The target was a bacterial glucosamine/galactosamine-6-phosphate isomerase domain-containing protein: MRHLKYNQLSVEIAASDRELGEAAAADLANVISEELAKKDEIAIIMALGAAQDAFYTAIKARSDIEWSRITVLHVDTYMGVAESREESGASRMRKHLLDEVKPKAFFPMRGDHEPVEEELARYTKLYNELDPVLCVVGIGNSGHLAFNDPPADFDTRDIIRVVFLDETTRKQIDSRGYFKSYEEVPRYGLSLTMHALLKPKRVLALVHDENKAGVIKQILEGPVTFMCPASLLQQSPNAVLYLNEPAASQLSPR

The starting binder was a nanobody, numbered sequentially along its chain: QVQLVESGGGSVQAGGSLRLSCAASGYTYKYVVIAWFRQAPGKGDERVAVILTGLGPTNYADSVKGRFTISQDNAKNTVYLQMNSLKPEDTALYYCASDYFSRYNIKYDNWGQGTQVTVSS

This is the structural model for those sequences.
Amino acid sequence: MRHLKYNQLSVEIAASDRELGEAAAADLANVISEELAKKDEIAIIMALGAAQDAFYTAIKARSDIEWSRITVLHVDTYMGVAESREESGASRMRKHLLDEVKPKAFFPMRGDHEPVEEELARYTKLYNELDPVLCVVGIGNSGHLAFNDPPADFDTRDIIRVVFLDETTRKQIDSRGYFKSYEEVPRYGLSLTMHALLKPKRVLALVHDENKAGVIKQILEGPVTFMCPASLLQQSPNAVLYLNEPAASQLSPR
Amino acid sequence: QVQLVESGGGSVQAGGSLRLSCAASGYTYKYVVIAWFRQAPGKGDERVAVILTGLGPTNYADSVKGRFTISQDNAKNTVYLQMNSLKPEDTALYYCASDYFSRYNIKYDNWGQGTQVTVSS
């Protein structure tokens, strides 16, 4: 595992996806243990993504995570898709992790709730009352976290917002085959804001795969800019970016 | 009767700026999608920017990201398009369109007549 630092951001480069997943799982377990020593219950924010497969495998293998004391919040959802649908992030999160580890509670966003402002208010209240201590996220092809597509709003203090899904994000969703066609891919989502994602005491960002190497170079070596939303991590001493070697392959030598 | 009236078009040198206005009236619901489209000579329509008024999110075509900014006036039913670093390729008829926010899809039911923007070399 190579350790680097870009501005305030710690970066860990693993030799394999397995090493990446195990290191991130150990980091999560340490944060949870430390916080549960102080509090009866905690909340964490979780995301689903291909970069998290090794991470989820490593988490499930651990016996030291007291899931019955943990409430899970989600990072985003599609609008117009009920959470019970198998396309939903909520259903996939349950299938891939939560049905096995059985947290105290899981609060998905209700993407099909009307009127939408009631769901925005409900999730804002949940987030603020739960005050999550940890956030686990991936980074998308446009450098986005959750659905905070460029140009991202770095200035809002809102917790959750309605967002438009940009063409890059919609094409990525389409490639997964969950919808019949690109035209049927949702145009809106609900997303935690950059503020809400980066506010917890610890942020774990996980990225693998060589196809991310270009955006990783921009995130780490380029300017902090709303045109590359994850570049804001450069200003986040509470964050760690976990990469495998292919995802780090375009970084300049140190 | 929703009505959309554009203004602010004109001629400008490359590298210059213009600010377009879309005055919107007749809405009976507080969340409205308003988009700016453009049509260049001999080309199809392009949505360059969109805003969901009242809730605030925006989106942009790749061709204008970082150069154009869509915004709304809190005190007026007006949506603006600030166009910076203009290029000759931005020459087009610019018009706004709207829909009520009530679904995940967007169907533009109402259209303005447009305002011409000309960018010279």

The site on the target combined helical residues V116, E117 and L120, strand residues V162 to F164 and Y188, and loop residues including M79, G80, E114, D166 and R187. The nanobody's CDR1 met target E117, CDR2 lay against target F164, and CDR3 reached target M79, G80 and Y188.

All structures and binding changes here came from a model's predictions, not from measurements. Each variant was built on the baseline, the best design up to that point.

## V33A

V33A, in CDR1, underperformed the starting design in silico. Valine only grazed target Y188, as did alanine, so the contacts did not explain the loss.

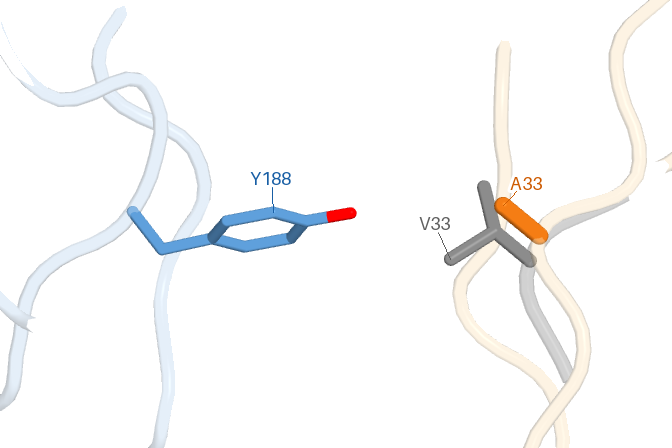
V33A beside target Y188, with the old side chain in gray, the new one in orange and target residues in blue. Throughout, dashed lines are the polar contacts of just the one model drawn; the text goes by what most predictions agree on, which may be fewer bonds.

## F101Y+N105R

The CDR3 pair F101Y+N105R came out behind in the prediction. Binder F101 had rested on target M79 and Y188, whereas tyrosine kept only Y188. Arginine at 105 lost asparagine's faint contact with target R187 and Y188, although binder L52 gained Y188. A positive charge near target R187 may have been unwelcome, but neither substitution was tested alone.

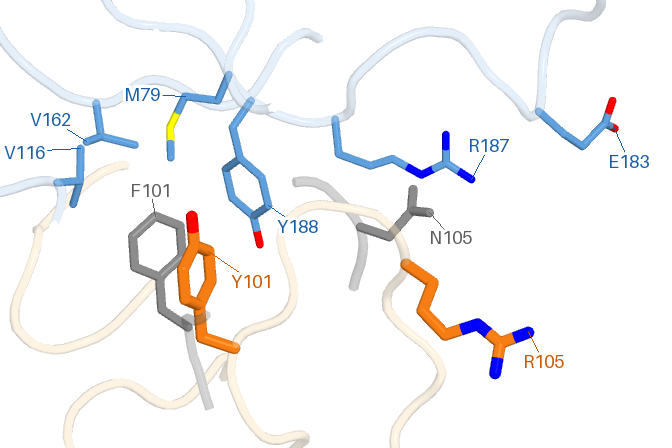
F101Y+N105R, with target residues including M79, R187 and Y188.

## L52M

L52M, in CDR2, gave a large predicted loss. Methionine kept leucine's contact with target F164 and added Y188, but binder I106 came off F164. The longer, more flexible side chain may have disturbed the shared packing around that ring.

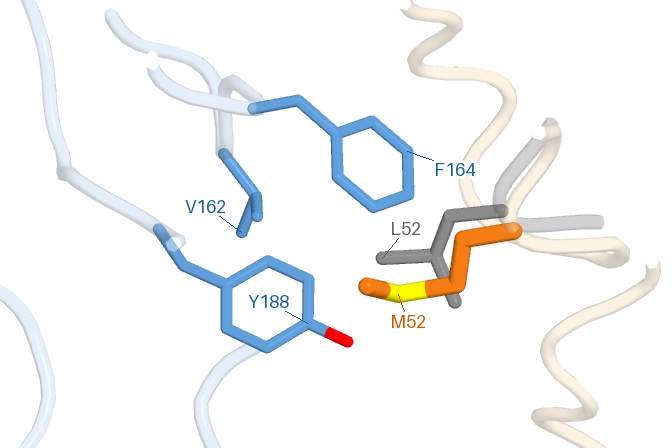
L52M among target V162, F164 and Y188.

## Y31I+N105L

Y31I+N105L fell far behind in the prediction. In CDR1, isoleucine still lay against target E117, as tyrosine had, while leucine at 105 merely brushed target R187. Binder K30 lost its salt bridge to target E117, and binder I106 again left target F164. Those indirect changes might account for the drop, which could not be assigned to either substitution.

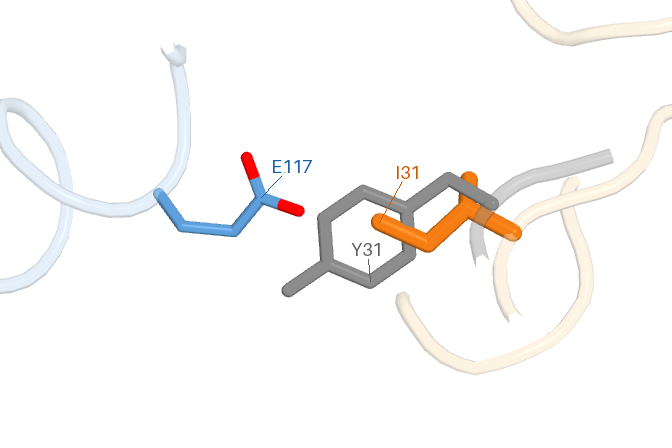
Y31I next to target E117.

## D109T

D109T, in CDR3, produced a predicted gain and became the baseline. Neither aspartate nor threonine touched the target consistently. Removing a negative charge might have suited a site with several acidic residues, or altered the loop's shape, but no direct contact accounted for the gain.

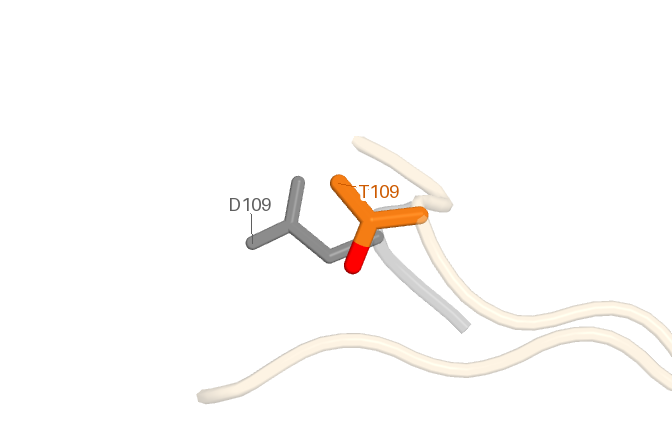
D109T, with no target residue close enough to be drawn.

## Y31N

Y31N was computed to be unfavorable. Asparagine formed a hydrogen bond to target E117 in place of tyrosine's packing. The broad aromatic surface was apparently worth more here than the new polar contact.

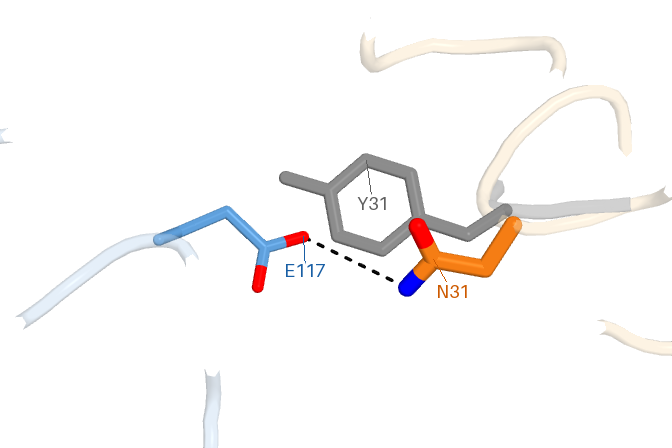
Y31N beside target E117.

## T58V+F101Y

T58V+F101Y underperformed in silico. In CDR2, valine skimmed target F164 just as threonine had, and tyrosine at 101 stayed on target Y188. Binder P57 picked up target V163, but binder R103 lost its hydrogen bonds to the backbone of target G111 and H113. Both variants containing F101Y had now fallen behind, which cast suspicion on the added hydroxyl without isolating it.

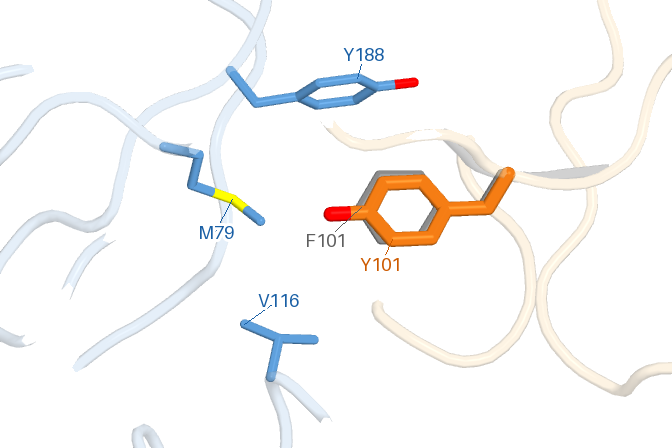
F101Y with target M79, V116 and Y188.

## R103H

R103H, in CDR3, came out about level in the prediction, so the baseline stood. Arginine had lain against target M79 and E114, with a salt bridge to E114 and hydrogen bonds to the G111 and H113 backbone. Histidine gave up those polar bonds but packed against target M79, E114 and V116. Binder F101 also gained target V116, and binder N59 gained target D166. Packing seemed able to stand in for arginine's polar network.

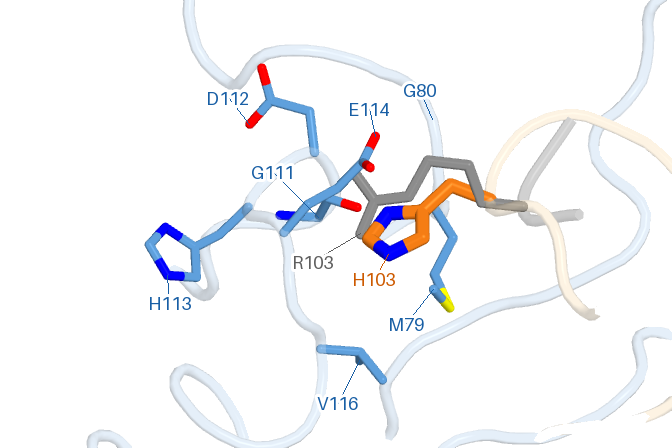
R103H near target M79, G111, H113, E114 and V116.

## R103I

R103I outperformed the baseline in silico and was carried forward alongside D109T. Isoleucine also gave up the salt bridge and hydrogen bonds, and instead nestled against target M79, G80, D112 and E114. Acidic residues have nonpolar carbons too, and covering these and the methionine plausibly paid better than pairing charges, which costs the side chains their bound water.

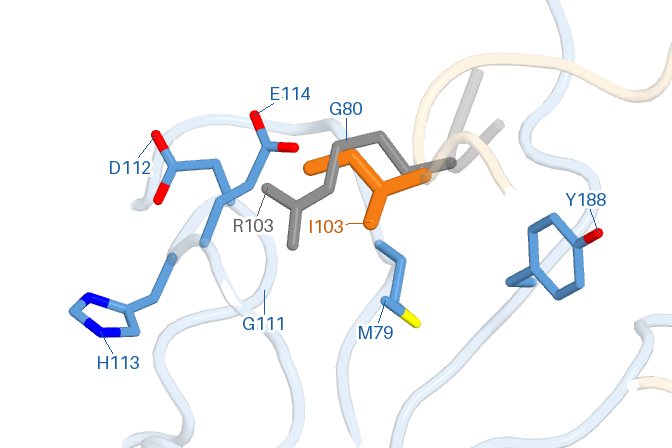
R103I with target residues including M79, G80, D112 and E114.

## L52P+N59M

The CDR2 pair L52P+N59M was computed to be strongly unfavorable. Both original residues had leaned on target F164. The model could not place the variant reliably, so its contacts were unknown. Proline may have distorted the CDR2 backbone, though the methionine could also have contributed.

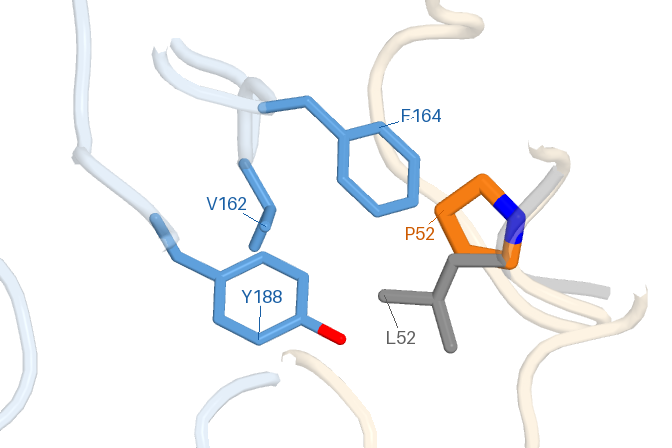
L52P laid onto the earlier design's pose, near target V162, F164 and Y188.

## I103T

I103T brought a predicted loss. Threonine kept target M79 and hydrogen-bonded to E114, but lacked isoleucine's packing on G80, D112 and E114. As at binder position 31, a hydrogen bond did not appear to repay the lost surface.

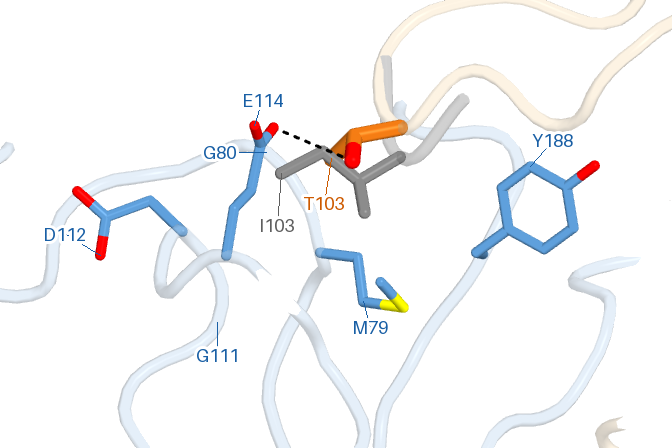
I103T facing target M79, G80, D112 and E114.

## I103V

I103V came out behind in the prediction. Valine, just one carbon smaller, made only glancing contact with target M79, G80 and Y188. Elsewhere, binder Y31 gained a hydrogen bond to target E117, and binder L55 settled on target V116. Nonpolar character alone seemed insufficient at 103 without isoleucine's reach.

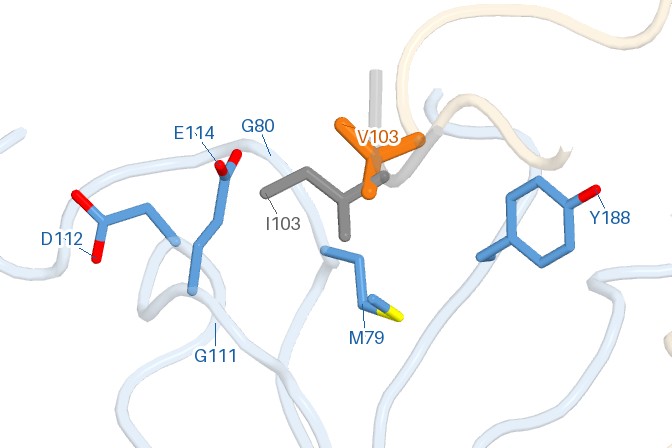
I103V near target M79, G80 and Y188.

## I103S

I103S was computed to be unfavorable. Small, polar serine reduced isoleucine's packing to light touches on target M79, G80, E114 and Y188, while binder Y31 again hydrogen-bonded to target E117. This fitted the idea that shorter side chains left the patch underfilled.

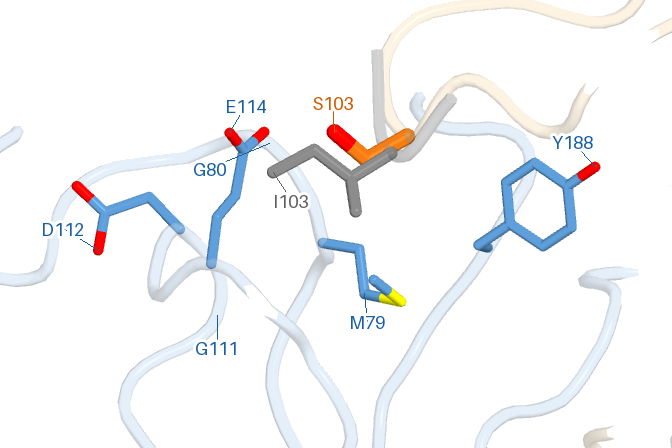
I103S with target M79, G80, E114 and Y188.

## I106A

I106A, in CDR3, underperformed by a wide margin in silico. Isoleucine had spanned target F164, R187 and Y188, whereas alanine scarcely reached R187. Binder I103 also slipped off target D112 and E114, and binder K65 lost its salt bridge to target D166. New contacts from binder Y31, L52 and L55 did not compensate, suggesting that I106 anchored the wider interface.

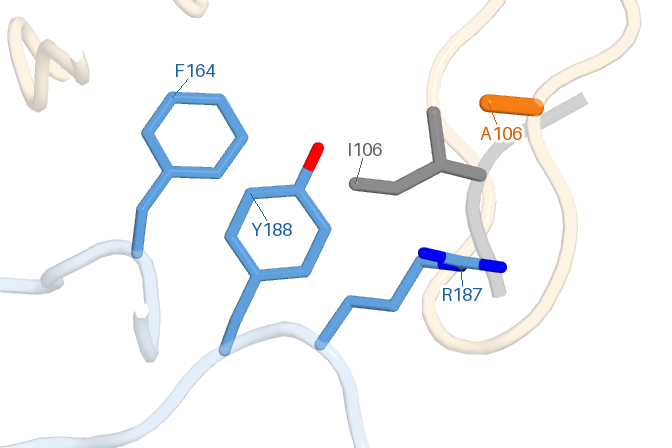
I106A against target F164, R187 and Y188.

## L55F+P57A

The CDR2 pair L55F+P57A came out ahead in the prediction and became the baseline. Leucine had hovered at the edge of target V116, L120 and V162, while phenylalanine packed against all of them and E117. Alanine at 57 kept proline's contact with target F164 but released V162. The larger ring plausibly filled a hydrophobic patch, perhaps helped by a more pliable loop, although the two effects were not separated.

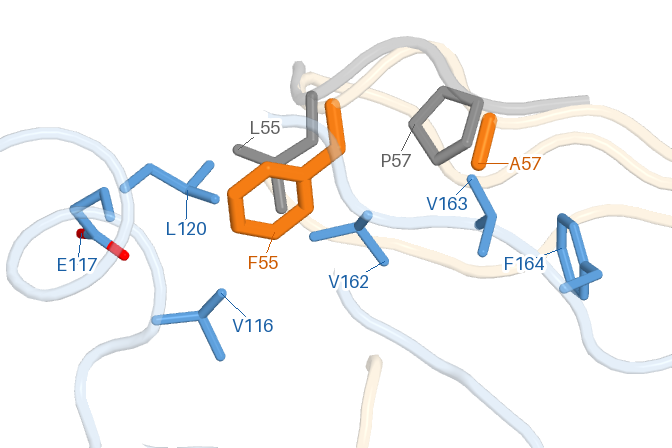
L55F+P57A with target V116, E117, L120, V162 and F164.

## What the predictions favored

The best design carried L55F+P57A+R103I+D109T and far outperformed the start in silico, with a confidently predicted interface: QVQLVESGGGSVQAGGSLRLSCAASGYTYKYVVIAWFRQAPGKGDERVAVILTGFGATNYADSVKGRFTISQDNAKNTVYLQMNSLKPEDTALYYCASDYFSIYNIKYTNWGQGTQVTVSS

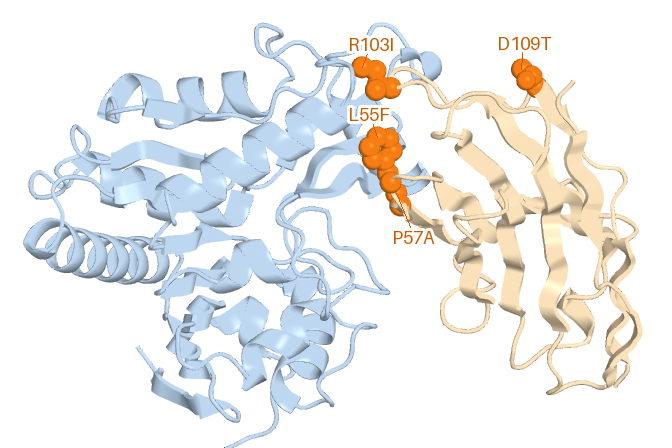
The whole final complex, with the target in pale blue, the binder in pale orange and the side chains that differ from the start as orange spheres.

Against this target, the predictions favored well-fitted nonpolar packing. Target F164 was the hub, surrounded by binder V33, V50, L52, A57, N59 and I106, with L52 and I106 also reaching target Y188. Isoleucine suited binder position 103, over the target's M79 and E114 loops, and tyrosine suited position 31, against target E117. Phenylalanine at 55, paired with alanine at 57, covered the patch around target V116, L120 and V162. Phenylalanine stayed at 101, and threonine was preferred to aspartate at 109 without a steady contact.

The predictions argued against shrinking binder V33, I103 or I106, putting methionine at 52, or trading packing for a hydrogen bond at 31 or 103. Above all, they favored keeping binder I106 on target F164, since every variant seen to lose that contact suffered a large predicted loss.